Shaping a nanobody against bacterial thioredoxin

Our starting design is a 123-residue nanobody that lays its CDR3 loop along a bacterial thioredoxin and meets the neighboring surface with its framework. Every structure and binding effect here is computed, so however reasonable it looks, none has been measured.

The target sequence: MKILKFEKDNCPSCNMVEVFLSQHDHIQVEKVNPFEAPKMATSYQIASVPVTILLDDNGQEVKRSIGYKPEELEAIVSEFAQV

The starting nanobody, numbered sequentially along its chain: QVQLQESGGGLVQAGGSLRLSCAASERLSSIHAVGWFRQAPGREREFLAQIDGSSGSTYYAESVKDRTTISRDNAKNTVYLEMNNLNADDTGIYFCAALARSPDDSDELKLYWGQGTQVTVSS

Backbone model:
């Protein structure tokens, strides 16, 4: 499993998501800037930042959280298998 | 909600220059960032350049930075893209995009796309 985090610099809510995720050392996070990777942004239908997406091992979206929502982010992290 | 309108496209001779405009419906200083992108036929949309709304700092894709300039005119709420020494590979649809706060949600930056303007480079 992998987490995609869509973000931009100088984005306070993006930083709050970062602080939340950084407290978990068993997760795999790929950070994506929608300006640097516009195809990924259109493929995942990103209309804002931050957006946090949980992908399965086949790259399929399991769930997403838009904005900074700690309860939704915890649900995403809890799906991530312990190693 | 931010509305973006590109203009300045059309037919350009190889070796020539383009100057595109992206008019925004909001003040540029209240828009977090504006970027320019292009999509050649059958290819993925690619990043060219961005300008930050408050600082005016610029950033360019490495492949085009030696012939490309992004700039702004805050009085006209317009961001410009200039590119020199055009060739056939520069043919495509050019888009601007903005990240800006929505009036409804100050915690997110909303992503808005323009409709694009066609640029065709002839030999």

Target F35 sits among binder F37, F47, Q50, A97, L99 and L111. In CDR3, binder L109 and L111 form backbone hydrogen bonds with target V49 and A47. Binder H32 reaches target D9 and N10, and framework E44 makes a salt bridge with target K39. Each round edits the baseline, the best design so far.

We begin with A97V/L99E in CDR3, and predicted binding is sharply reduced. Both original residues rest against target F35, and L99 also touches K8. The variant has no reliable placement, so we can only infer that a charge or extra bulk beside the aromatic ring is costly.

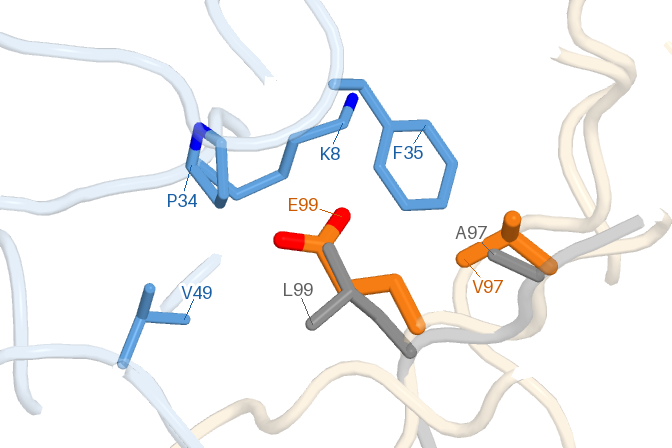
A97V/L99E laid onto the earlier pose near target K8, P34, F35 and V49, with old side chains gray, new ones orange and target residues blue. Each close-up shows one of several predicted models, with close polar atoms joined by dashes; a bond that most other predictions lack is treated as absent in the text.

Round two, A33F/L99V, is strongly disfavored by the calculation. Binder A33, in CDR1, only grazes target K8 and F35. Phenylalanine may crowd that space, while valine may fall short of the surface L99 covers. With no dependable pose, the two explanations stay open.

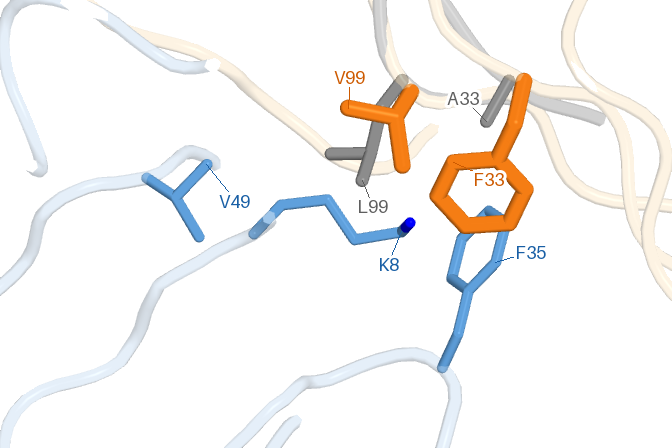
A33F/L99V overlaid on the earlier pose, beside target K8, F35 and V49.

Next comes L109F/L111V, which is predicted to bind far worse. Binder L109 lies against target C11 and V49, and L111 against F35 and A47. Both replacements remain hydrophobic, yet no clear binding mode emerges, suggesting that shape matters along this stretch.

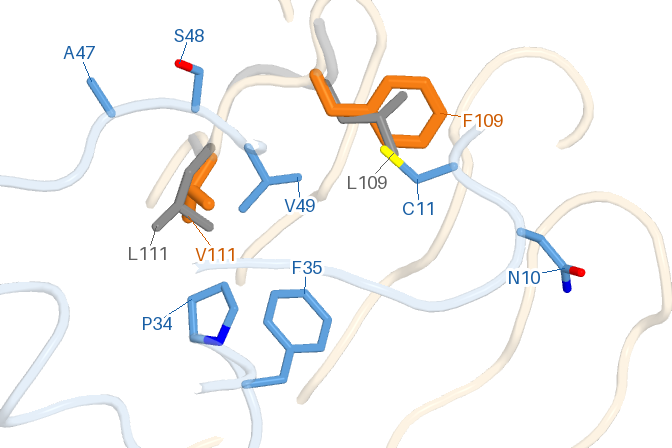
L109F/L111V overlaid on the earlier pose, near target C11, F35, A47 and V49.

In round four, A33R/L111V is predicted to impair binding severely, and the complex is again uncertain. Arginine would put a positive charge near target K8, and the shorter valine might lose the leucine's reach to F35. Either could be responsible.

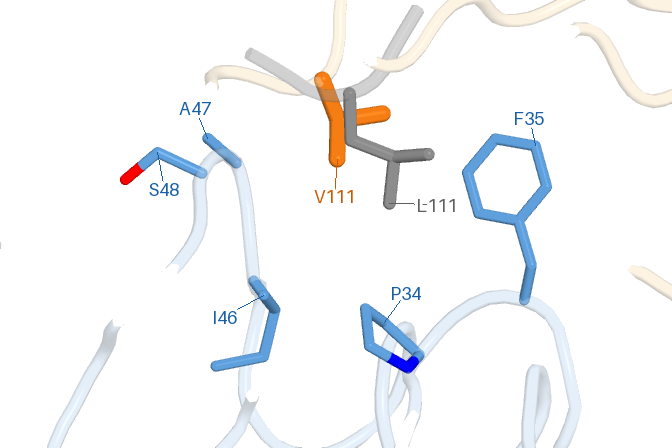
L111V near target F35, I46, A47 and S48.

With H32R/L109Q, predicted binding is greatly reduced. Binder H32, in CDR1, hydrogen-bonds to the backbone of target D9 and leans on N10, a geometry that a long arginine may not reproduce. Glutamine brings a polar amide to the nonpolar C11 and V49. These remain inferences, as the binder's position is unresolved.

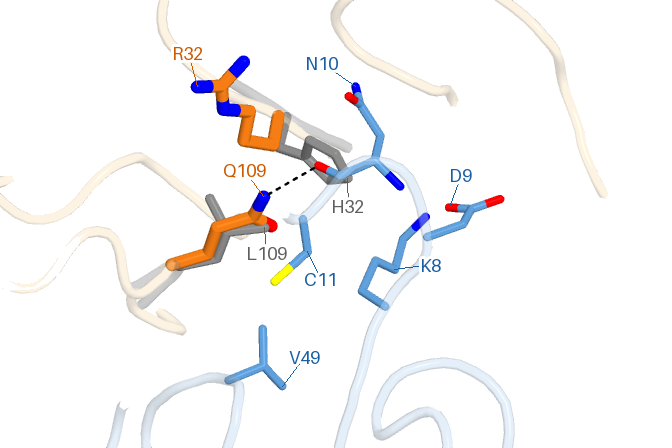
H32R/L109Q with target D9, N10, C11 and V49.

Round six tries V34F/L109F, and the calculation disfavors it heavily, giving no trustworthy pose. Binder V34, in CDR1, has little contact with target F35, and a ring there might disturb the nanobody's own core. Phenylalanine at 109 may be too bulky for C11 and V49, though it is never tested alone.

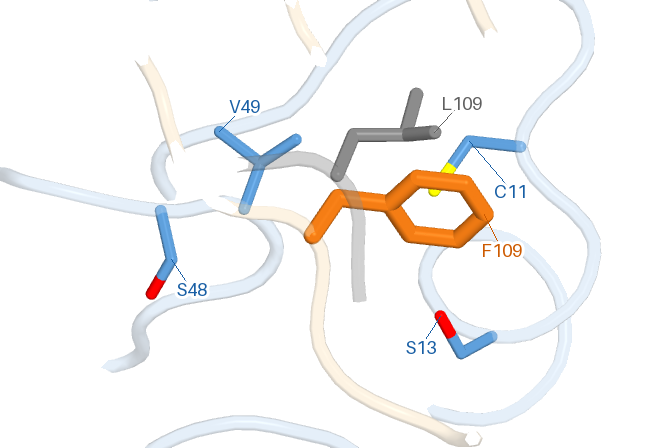
L109F beside target C11, S13, S48 and V49.

D107Y/K110L, both in CDR3, is predicted to improve binding. Tyrosine keeps the backbone hydrogen bond that D107 makes to target S13 and adds packing against that residue. Position 110 only brushes target A47 and S48, before and after, and binder E108 loses its hydrogen bond to S48. The ring's added surface is a plausible source of the gain, but the edits are not separated. Both enter the baseline.

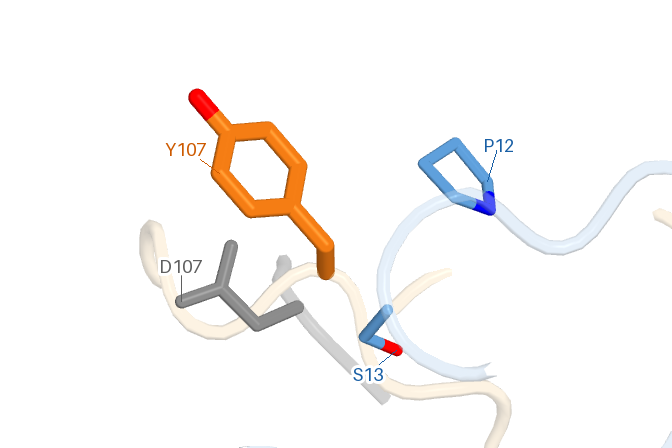
D107Y next to target P12 and S13.

In round eight, G53I/L99F is strongly favored by the calculation. Binder position 53, in CDR2, has no lasting target contact with either side chain. At 99, leucine touches target K8 and F35, whereas phenylalanine also reaches P34 and V49. Binder L109 now meets K8 too, although Q50 loses a hydrogen bond to it and D52 sits close to the similarly charged target D9.

An aromatic ring seems to fill this largely nonpolar hollow better, which would fit the poor showing of glutamate and valine at 99. An indirect effect of I53 remains possible, and we carry both edits forward.

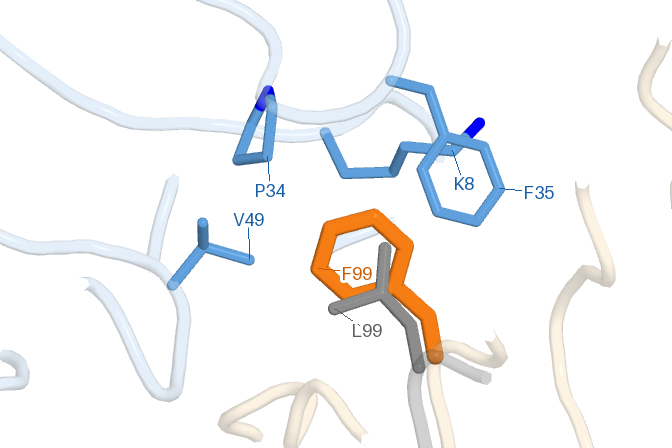
L99F among target K8, P34, F35 and V49.

Round nine is A33D/D52R, and predicted binding is improved. Binder D52, in CDR2, has a salt bridge with target K8 but lies near the acidic D9. Arginine reverses this, pairing with D9 and packing against N10. Meanwhile D33 takes up the salt bridge with K8, which alanine hardly reaches, and binder Q50 regains its hydrogen bond there. Each new residue still has a like charge nearby, but giving both target charges a partner appears to outweigh that. This pair joins the baseline.

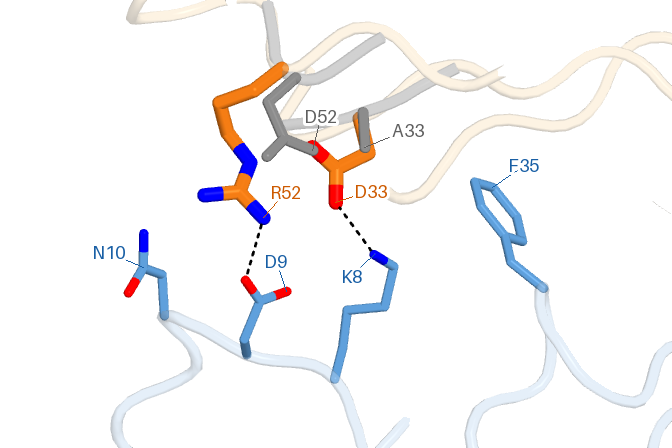
A33D/D52R facing target K8, D9, N10 and F35.

With S106P/L109V in CDR3, predicted binding is essentially unchanged. Proline gives up the serine's faint contact with target S13. Valine keeps the backbone hydrogen bond to V49 but loses the leucine's packing on K8, C11 and V49. Binder H32 lets go of D9 and N10, and D33 stops packing against K8, while Y107 gains target S13, M16 and Y68. The gains may offset the losses, and the baseline stays.

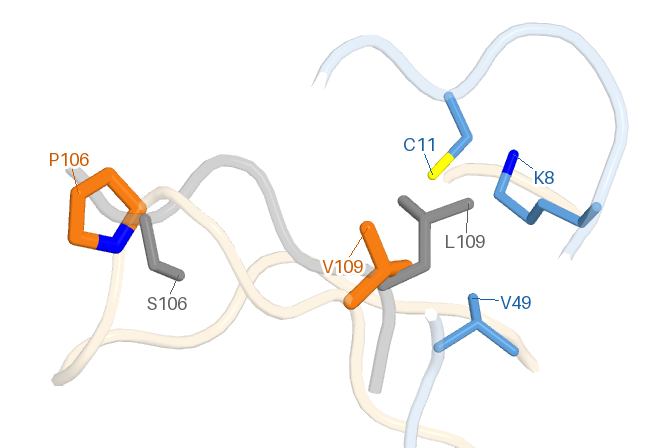
S106P/L109V with target K8, C11 and V49.

Round eleven, E108I/L109V, is predicted to bind much worse. Binder E108 normally rests on target G67. In a different pose, I108 takes over the contacts with K8 and C11 and the backbone bond to V49, while V109 moves to S48. The loop seems to have slipped by one residue, perhaps because isoleucine competes for the site the leucine vacates.

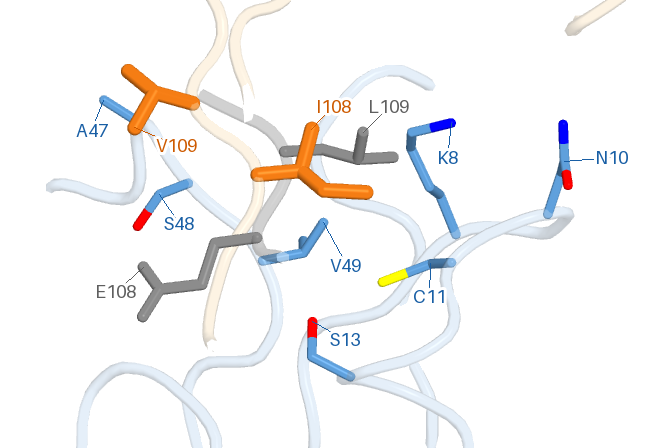
E108I/L109V near target K8, C11, S48 and V49.

The calculation also strongly disfavors H32D/L109V. Aspartate loses the histidine's hold on target D9 and N10, possibly through repulsion by D9. The pose changes, and V109 again lands on S48 without its backbone bond to V49. Valine is tolerated alongside S106P, so it may be a weaker anchor whose cost depends on the rest of the design.

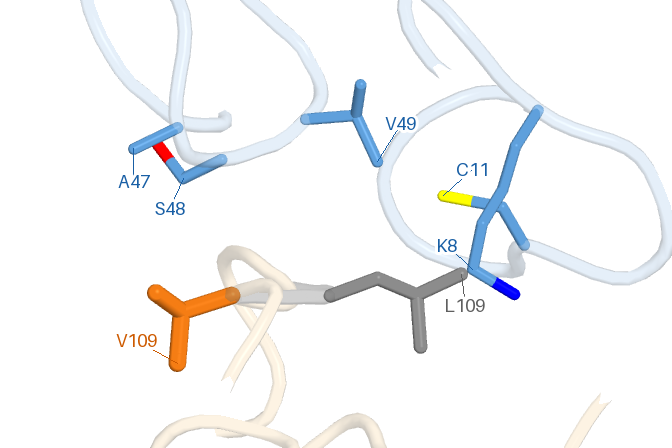
L109V near target K8, C11, A47, S48 and V49.

In round thirteen, H32D/E108I reduces predicted binding by a wide margin. D32 again makes no persistent target contact, and the binder adopts another pose, with I108 leaving G67 for K8, C11 and V49. This happens with L109 still present, so a hydrophobic residue at 108 may be enough to upset the loop's register, although H32D could contribute.

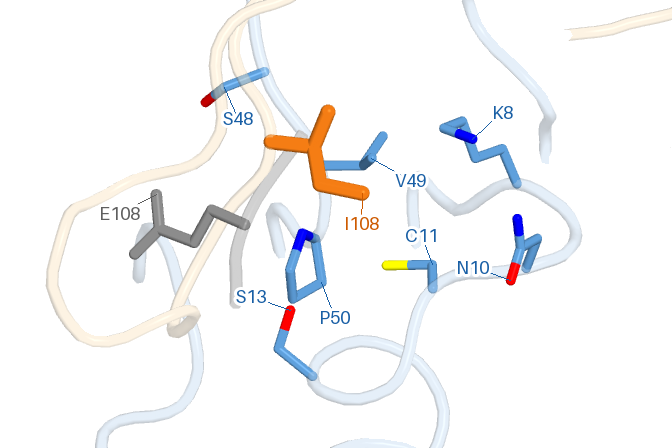
I108 from the E108I edit, near target K8, C11 and V49.

R101P/L109V is predicted to impair binding substantially. Neither side chain at CDR3 position 101 engages the target steadily, but proline may constrain the loop. The pose shifts, leaving V109 just skimming A47 and S48. Binder H32 loses D9 and N10, and D33 its packing on K8. New contacts from binder S106, Y107 and E108 to target S13, S48 and K8, respectively, apparently fail to compensate.

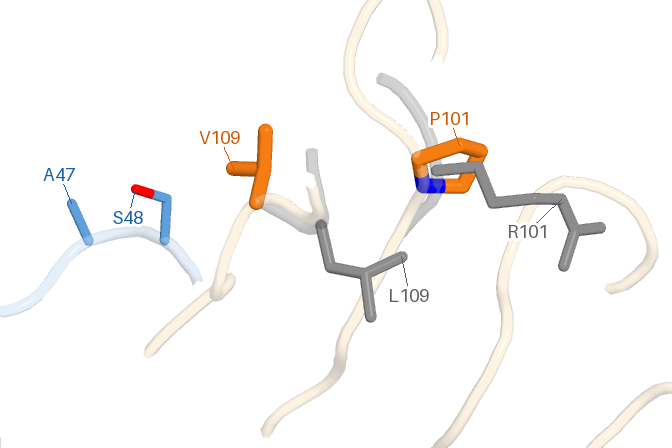
R101P/L109V near target A47 and S48, with the old binder laid onto the new pose.

For L109N/L111V, predicted binding is drastically reduced, and no credible pose is found. The baseline leucines pack on target K8, C11, V49 and A47 while their backbones pair with the target's. A small polar residue and a shorter branched one probably support that arrangement poorly.

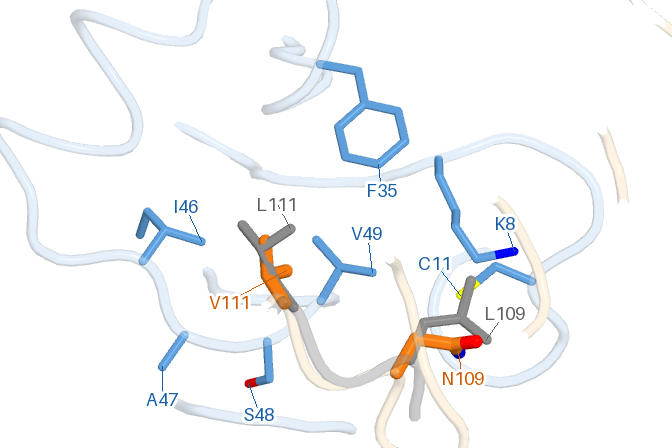
L109N/L111V with target K8, C11, A47 and V49.

Round sixteen, S106Q/L111W, is predicted to bind far worse. Glutamine loses the light touch on target S13. Tryptophan spreads over F35, I46, A47, S48 and V49, but the backbone bond to A47 disappears and the pose shifts. Binder Y107 gains S13, M16 and Y68, while H32 loses its contacts and D33 its packing on K8. The large ring may wedge the binder out of position, so more contact need not mean a better fit.

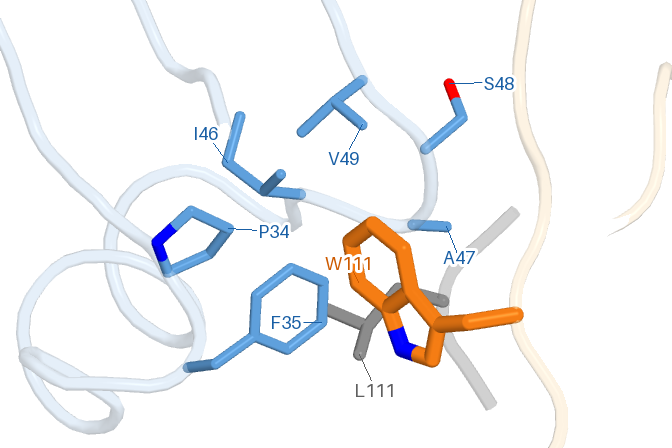
L111W against target F35, I46, A47, S48 and V49.

The best design overall is the one from round nine, carrying A33D/D52R/G53I/L99F/D107Y/K110L. It is predicted to bind far better than the start, and its modelled interface is confident.

Its sequence: QVQLQESGGGLVQAGGSLRLSCAASERLSSIHDVGWFRQAPGREREFLAQIRISSGSTYYAESVKDRTTISRDNAKNTVYLEMNNLNADDTGIYFCAAFARSPDDSYELLLYWGQGTQVTVSS

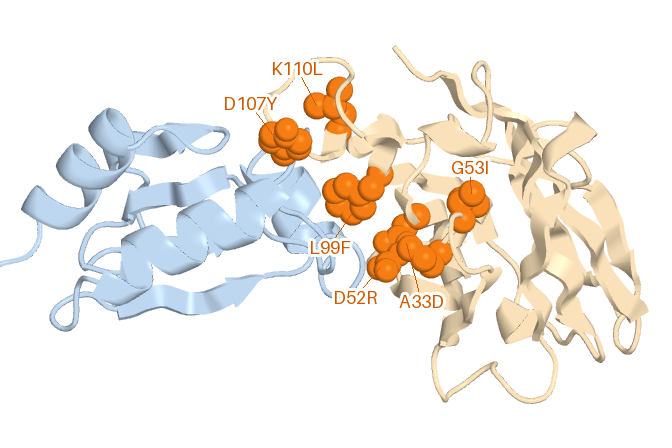
The final complex, with the target pale blue, the binder pale orange and the side chains that differ from the start as orange spheres.

So what does this target want? The predictions favor a largely nonpolar cradle for target F35, built from binder F37, F47, Q50, a small A97 and an aromatic F99. They favor an acid at 33 and a base at 52 opposite target K8 and D9, with H32 retained beside them. Along CDR3, they favor tyrosine at 107 by target P12 and S13, glutamate kept at 108, and leucines at 109 and 111 with their backbone bonds to V49 and A47. The framework contacts with target P38 and K39 persist, though only unedited.

The calculation disfavors designs with a charged or smaller residue at 99, a bulky or positive one at 33, a charged replacement at 32, isoleucine at 108, a polar or aromatic residue at 109, or valine or tryptophan at 111. Valine at 109 at best breaks even. Since every edit comes with a partner, these preferences are inferred from pairs, but together they favor filling the space around F35 and matching the charges while keeping CDR3 in register.